Designing a minibinder against ThiS

The site on thiamine biosynthesis protein ThiS from Thermoprotei poses two chemical problems. Its strands expose greasy side chains that suit a snug nonpolar partner, while a neighboring acidic loop needs hydrogen bonds or opposite charges to replace the water a binder displaces.

Target sequence: MVKVIILPNGDEVSIKFSRPVRLINVLKELGFNPEGVVALRGDELITEDDVVSDDDLLKLIKVRSFG

Starting binder, 94 residues: MILRLKKIQVKRSSEGEVIVIMRSNKDDPEVKAALLRLSGSIPSIVILDGDTILLAFRARAPANLSLKEALEAIAKENDFTLTEDGELIVEIPD

This is the structural model for those sequences.
């Protein structure tokens, strides 16, 4: 399972994928607009095209775009 | 009040946005409390993760800018200061 922590509010969600998926698919599953979040895998900044594997800890930080 | 943010990670998304995250270790509970009050109201979010302060944001930047140039432009637009040592200095209202 991928464990997802949504910040700043601290909600936790676990999502099961049968294989590694791109972050964009995780965001679609949770109903997030990619332009409205910053994602960390552990302590590493990742983008929409990066792969998330089973047992990853994902932090989704709700932000707004500057421009 | 002045907040110094370090450990900058910068990437460009597949759609061309610049994504930035920065961290500060803090040892001042007044700074932590002030940032908690502001975290839900700032367009570029400041998040507490344990004893670590995270500043996270996304911004559009022209595709011809390097990541460093884009970060500099974003800092200038928001009156942040980017030092030669790679720190971002943010002034927090008292």
């Amino acid at each position: 399972m991928v464990k997802v922590i949504i910040l700043p509010n601290g909600d936790e969600v676990s999502i099961k994928f049968s294989r590694p998926v791109r972050l964009i698919n995780v965001l679609k599953e949770l109903g997030f607009n990619p332009e409205g979040v910053v994602a960390l895998r552990g302590d590493e900044l990742i983008t929409e095209d990066d792969v998330v594997s089973d047992d990853d800890l994902l932090k989704l930080i709700k932000v707004r775009s500057f421009g | 009040m002045i907040l110094r943010l370090k450990k900058i990670q910068v990437k460009r998304s597949s759609e061309g946005e610049v994504i930035v995250i920065m961290r500060s270790n803090k040892d001042d509970p007044e700074v932590k409390a002030a940032l908690l009050r502001l975290s839900g109201s700032i367009p570029s979010i400041v998040i507490l993760d344990g004893d670590t302060i995270l500043l996270a944001f996304r911004a559009r930047a022209p595709a011809n800018l390097s990541l460093k140039e884009a970060l500099e432009a974003i800092a200038k637009e928001n009156d942040f200061t980017l030092t030669e040592d790679g720190e971002l200095i943010v002034e927090i209202p008292d």

The greasy patch includes target L7, V38, L40 and I61, and the acidic loop runs from target D43 to D50. Every structure here is a model, and every verdict on binding is a prediction calculated from it, not a measurement. Each candidate edits the binder and is compared with the working design, the best so far.

1. The first candidate combines I21T and I45A on the binder's strands. I21 rests against target L40 and L45, and I45 against target V63. The pair is predicted to strengthen binding and becomes the working design. T21 only grazes the target, A45 still meets V63, and binder S44 gains a backbone hydrogen bond with target R64, although binder R23 loses its hydrogen bond to target D43. Smaller side chains may let the backbones approach more closely.

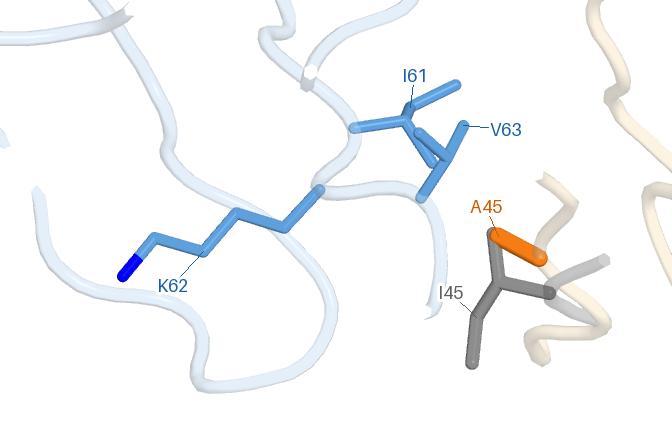
I45A beside target I61, K62 and V63, with the old side chain gray, the new one orange and target residues blue. The close-ups each come from a single predicted structure, whose polar contacts are dashed; the text follows the consensus of the predictions, so the two can differ.

2. Next come S13D and D49E. Binder S13 brushes target T47 and E48, while binder D49 forms a salt bridge with target K59. Predicted binding is essentially unchanged, and neither edit is kept. E49 preserves the bridge, and D13 places a negative charge near target E48 without an evident net cost.

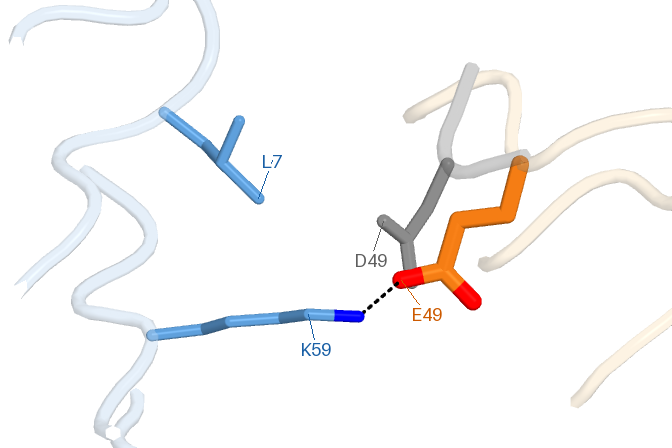
D49E with target L7 and K59.

3. This candidate carries V10W, S14H and R58V. V10 skims target L45, and S14 hydrogen-bonds to target E48. R58 bonds to the backbone of target P34 and V37 and lies against E35 and V38. The combination is predicted to weaken binding greatly and is dropped. The model cannot place the binder reliably. Valine cannot make arginine's side-chain hydrogen bonds, a plausible cost, but the other edits may contribute.

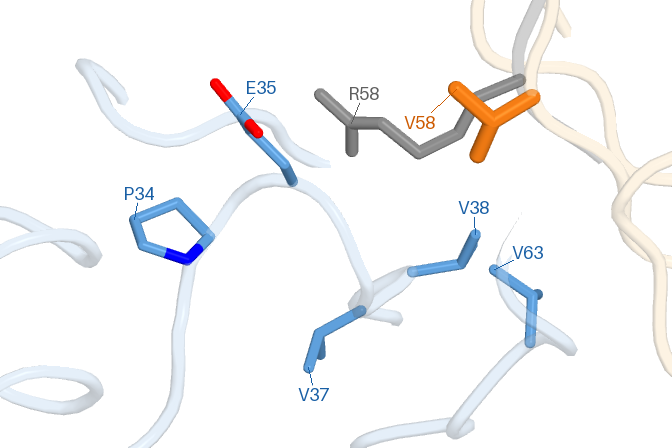
R58V with target P34, E35, V37, V38 and V63.

4. E17D shortens a strand residue that grazes target E35, and A45S adds a hydroxyl where alanine meets target V63. Together they are predicted to diminish binding, so the working design stands. D17 still grazes E35, but S45 loses dependable contact, and binder S44 loses its backbone bond to target R64. Despite new hydrogen bonds elsewhere, a polar group may suit the spot beside V63 poorly.

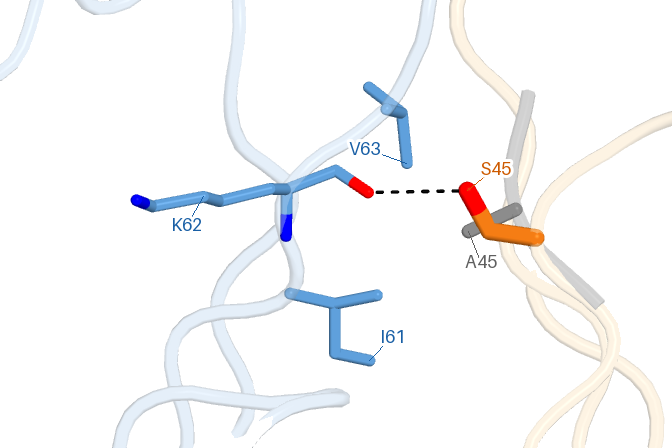
A45S near target I61, K62 and V63.

5. R12Y and S13P alter strand neighbors that lightly touch target T47 and, for S13, E48. Binding is predicted to weaken sharply, and the candidate is discarded. No trustworthy arrangement of the complex emerges. Proline lacks a backbone NH and may distort the strand, though tyrosine's share is unknown.

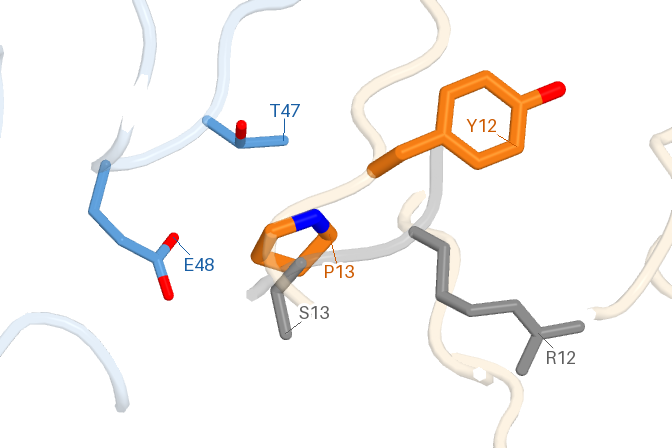
S13P and R12Y near target T47 and E48, with the variant laid onto the earlier design's pose.

6. R12K changes the residue skimming target T47, and L54Q changes a strand leucine resting on target I61. These edits are predicted to diminish binding severely and are set aside. Again the binder's placement is uncertain. Lysine conserves the charge, so suspicion falls more on putting a polar amide beside a greasy isoleucine.

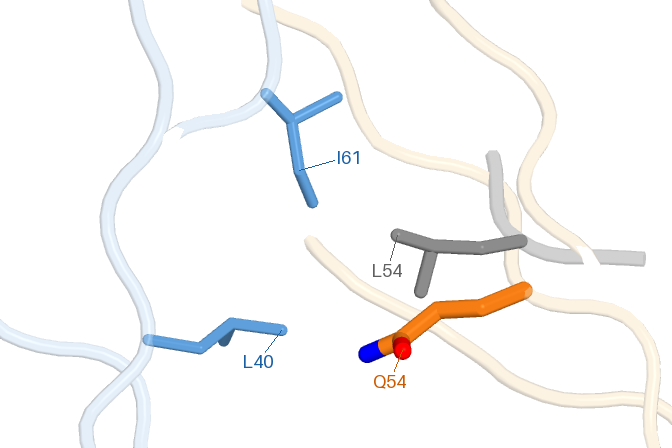
L54Q with target L40 and I61.

7. Here I19A joins the loop edits P43G and S44G. I19 contacts target V38 and L45, P43 leans on target F66, and S44 makes the backbone bond with target R64. The trio is predicted to boost binding and is carried forward. A19 retains contact with L45, G43 takes over the bond to R64, and G44 grazes V63. Flexible glycines may help the loop follow the target's tail, though no edit is tested alone.

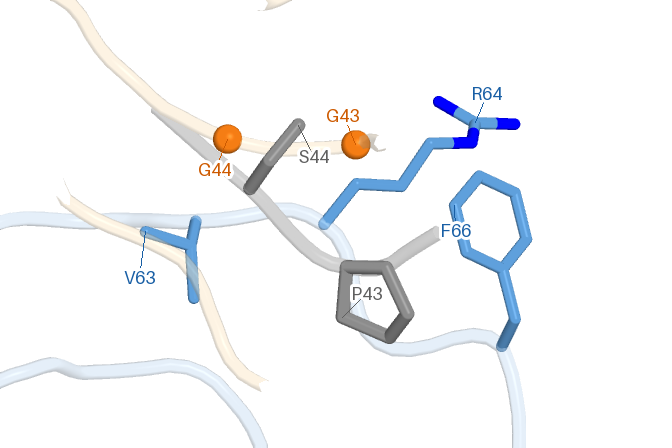
P43G and S44G alongside target V63, R64 and F66.

8. E15R and R58W follow. Loop residue E15 has no persistent partner. R58 now bonds to the backbone of target P34, E35 and V37, touches V63 and forms a salt bridge with E48. The result is predicted to strengthen binding, and both edits enter the working design. R15 takes over the E48 bridge and lies against P34 and E35, while W58 covers V38 and bonds to V37's backbone. Binder S13 and S14 gain hydrogen bonds to target E48 and D49, respectively. The likely benefit is a division of labor, with arginine serving the acid and tryptophan the greasy surface.

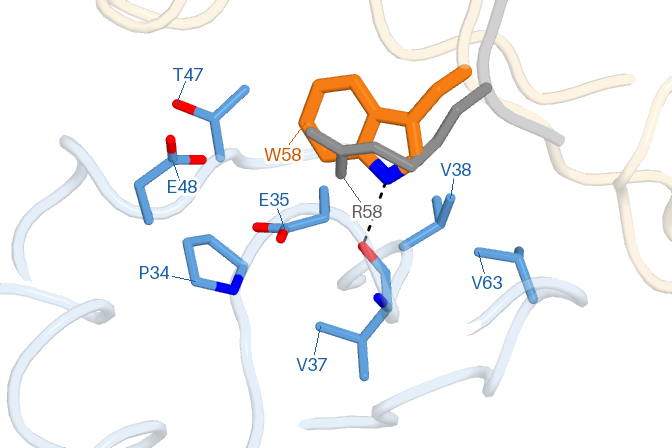
R58W among target P34, E35, V37, V38, T47, E48 and V63.

9. K11R and R12Q come next. K11 lies across target L45 and T47 and bridges to D50, while R12 brushes target T47 and D49. This pairing is predicted to weaken binding and is not retained. R11 keeps lysine's contacts and adds target I46, and Q12 remains peripheral, so the contacts do not explain the decline. Losing a positive charge near the acidic loop is one possibility.

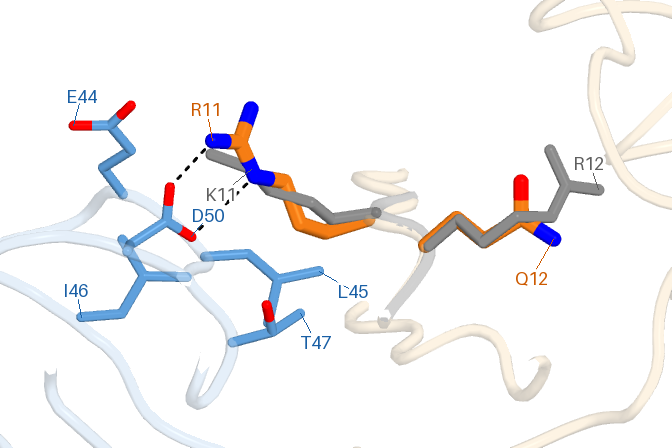
K11R and R12Q with target E44, L45, I46, T47 and D50.

10. S14K replaces a serine hydrogen-bonded to target D49, and W58R replaces the tryptophan on target V37 and V38. Binding is predicted to diminish, leaving the working design in place. K14 keeps the backbone bond to D49 but loses the side-chain one. R58 reaches P34, E35, V37, V38 and V63, yet may cover the nonpolar surface less well than an aromatic ring.

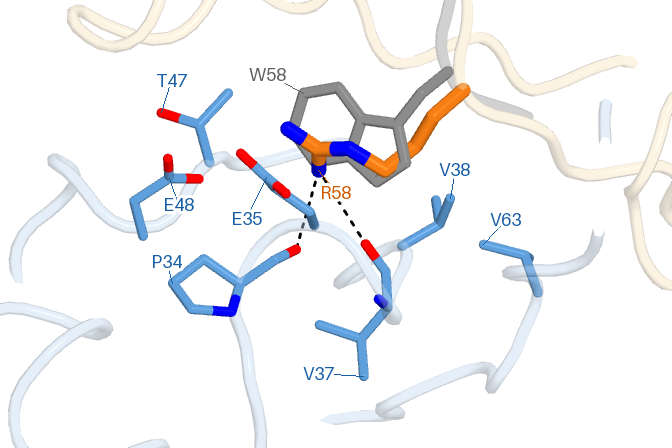
W58R among target P34, E35, V37, V38, T47, E48 and V63.

11. The next pair is S13N and A19M. S13 rests on target T47 and hydrogen-bonds to E48, and A19 sits against target L45. They are predicted to weaken binding substantially and are rejected. M19 reaches V38, L45 and T47, but N13 loses the hydrogen bond and binder R15 loses its packing against P34 and E48. Methionine's bulk may disturb the fit, so more contacts need not mean a better interface.

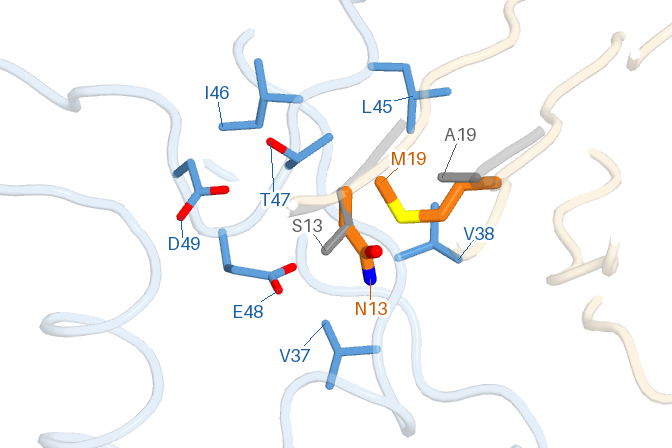
A19M and S13N with target V37, V38, L45, I46, T47, E48 and D49.

12. L54E and A56L share a binder strand. L54 lightly touches target L40 and I61, and A56 nestles against V38 and I61. The candidate is predicted to diminish binding greatly and goes no further. E54 grazes only L40, while L56 adds L40 to alanine's partners. A charge beside greasy residues is probably costly, echoing L54Q, and leucine may crowd the patch.

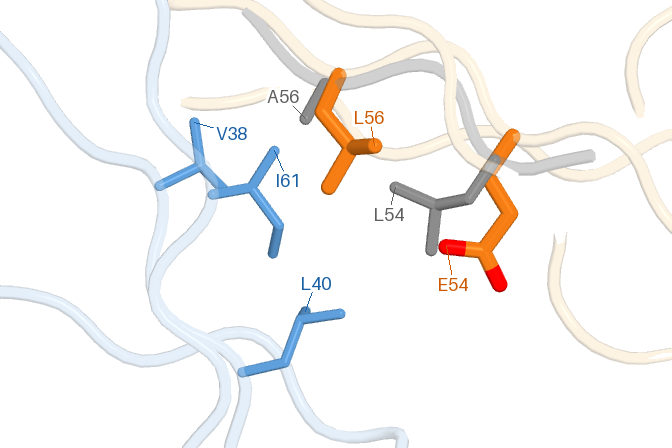
A56L and L54E facing target V38, L40 and I61.

13. Q9L and A19G both border target L45. Q9 bonds to the backbone of target D43 and L45 and lies along E44 and L45, while A19 contacts L45. The edits are predicted to weaken binding, and neither is adopted. L9 keeps the packing without the hydrogen bonds, G19 hardly reaches L45, and binder S13 loses its bond to target E48. Alanine's methyl may fill a space that glycine leaves empty.

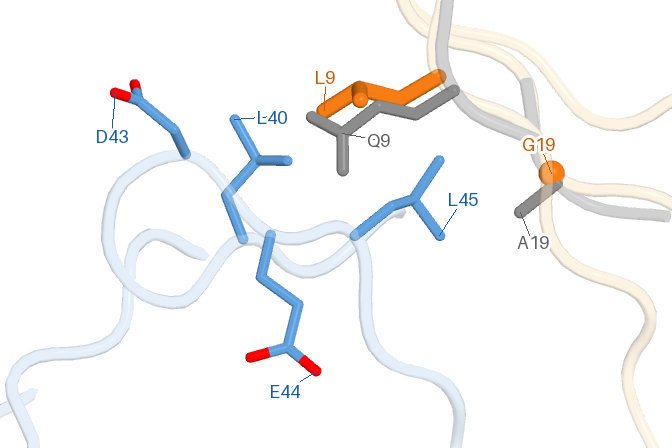
Q9L and A19G near target L40, D43, E44 and L45.

14. S13K and R15I replace two partners of target E48: the hydrogen-bonding serine, and the bridging arginine that also covers P34 and E35. Predicted binding diminishes steeply, so the working design stays. K13 bridges to E48 and bonds to P34's backbone, but I15 finds no lasting partner. Binder S14 and W58 also lose their bonds to target D49 and V37. Replacing one salt bridge apparently cannot preserve the surrounding network.

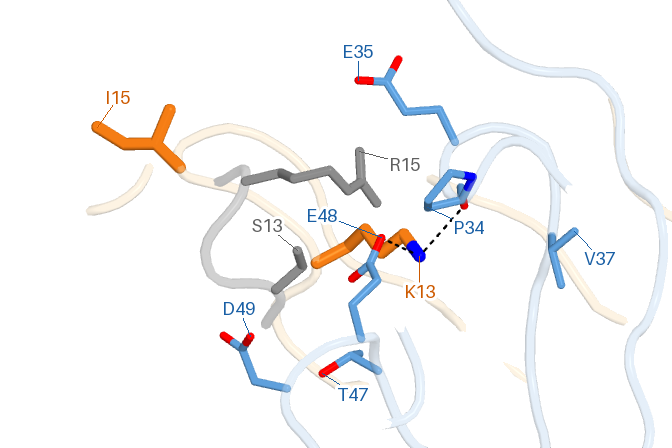
S13K and R15I with target P34, E35, V37, T47, E48 and D49.

15. A19L enlarges the alanine against target L45, and D49E lengthens the binder's link to target K59. This combination is predicted to weaken binding drastically and is abandoned. The binder shifts: L19 only skims the target, E49 loses the bridge, and binder Q9 loses its hydrogen bonds. Since D49E appeared harmless in candidate 2, leucine is the likelier cause. Like methionine, it may be too large here.

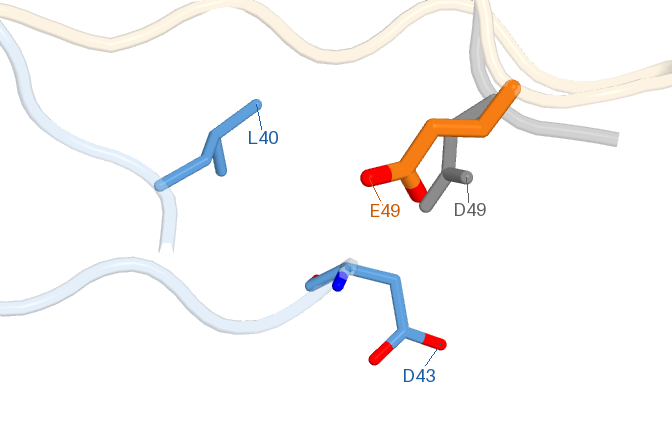
D49E near target L40 and D43, with the old binder laid onto the new pose.

16. Q9M replaces the glutamine bonded to the backbone of target D43 and L45, and A45G removes the methyl beside target V63. The two are predicted to boost binding and form the new working design. M9 rests on L45, G45 skims target I61, K62 and V63, and binder W58 gains contact with target T47. Glutamine's hydrogen bonds thus seem dispensable in this setting, and glycine may allow closer seating.

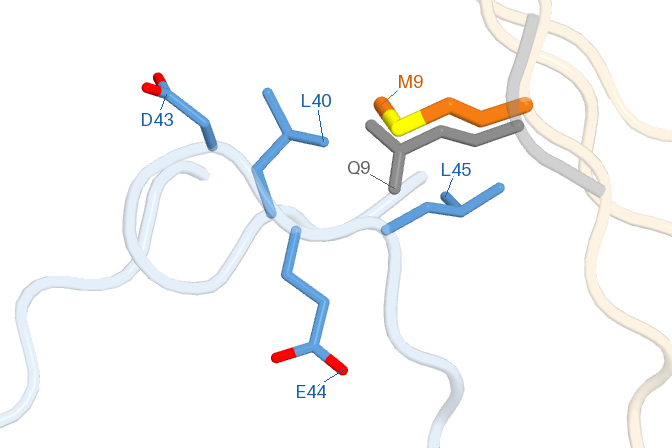
Q9M with target L40, D43, E44 and L45.

17. G44E and R60G change binder loops. G44 brushes target V63 and R64, whereas R60 makes no consistent contact. Binding is predicted to diminish dramatically, and the edits are left out. The model finds no convincing placement. Glutamate may hinder the loop's close approach, or losing arginine may alter the binder's charge or fold unfavorably.

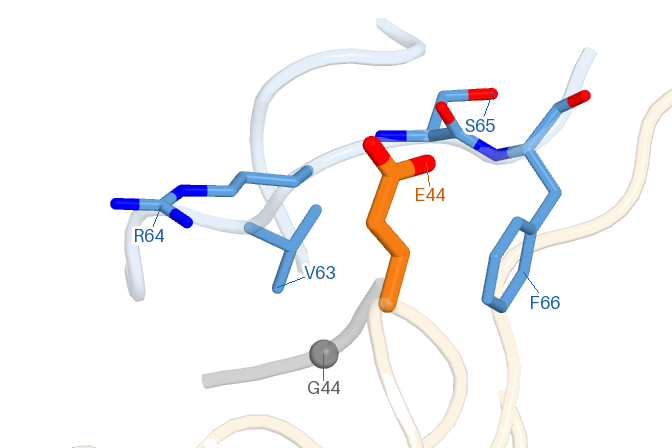
G44E near target V63, R64, S65 and F66, with the variant laid onto the earlier design's pose.

18. V10I alters a residue grazing target L45, and S14K replaces the serine bonded to target D49. The pair is predicted to leave binding about the same and is not kept. I10 stays peripheral, while K14 retains the backbone bond and lies against D49. This tolerance suggests that W58R caused most of the loss in candidate 10.

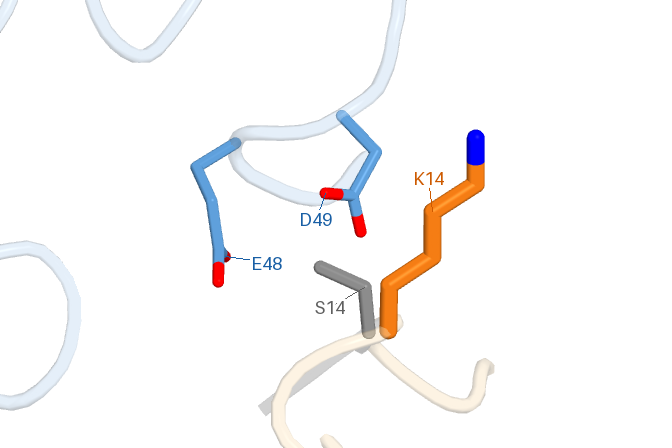
S14K beside target E48 and D49.

Candidate 16 is the best overall, with a confidently modeled interface and far stronger predicted binding than the start. Relative to the start, it carries Q9M, E15R, I19A, I21T, P43G, S44G, I45G and R58W.

Final sequence: MILRLKKIMVKRSSRGEVAVTMRSNKDDPEVKAALLRLSGSIGGGVILDGDTILLAFWARAPANLSLKEALEAIAKENDFTLTEDGELIVEIPD

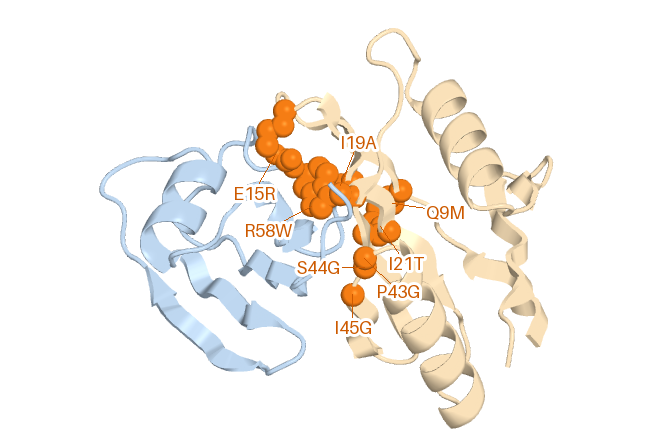
The final complex, with the target pale blue, the binder pale orange and side chains that differ from the start shown as orange spheres.

The predictions favor a close-fitting nonpolar center bordered by complementary charges, though grouped edits leave individual contributions uncertain. In the center, binder I47 covers target L7, P8 and I61, A56 meets V38 and I61, and W58 covers V38 while hydrogen-bonding to V37's backbone. Binder M9 and A19 meet target L45. Along the target's tail, binder I42 contacts F66, and glycines at binder positions 43 to 45 accompany a backbone bond to R64.

At the rim, the models favor binder K11 opposite target D50, R15 and S13 opposite target E48, and an acid at binder position 49 opposite target K59. Binder position 14 bonds to target D49 through its backbone and tolerates serine or lysine.

The predictions argue against bulk or glycine at binder position 19, polar residues at 45 or 54, proline at 13 and glutamate at 44, and against giving up R15 or W58.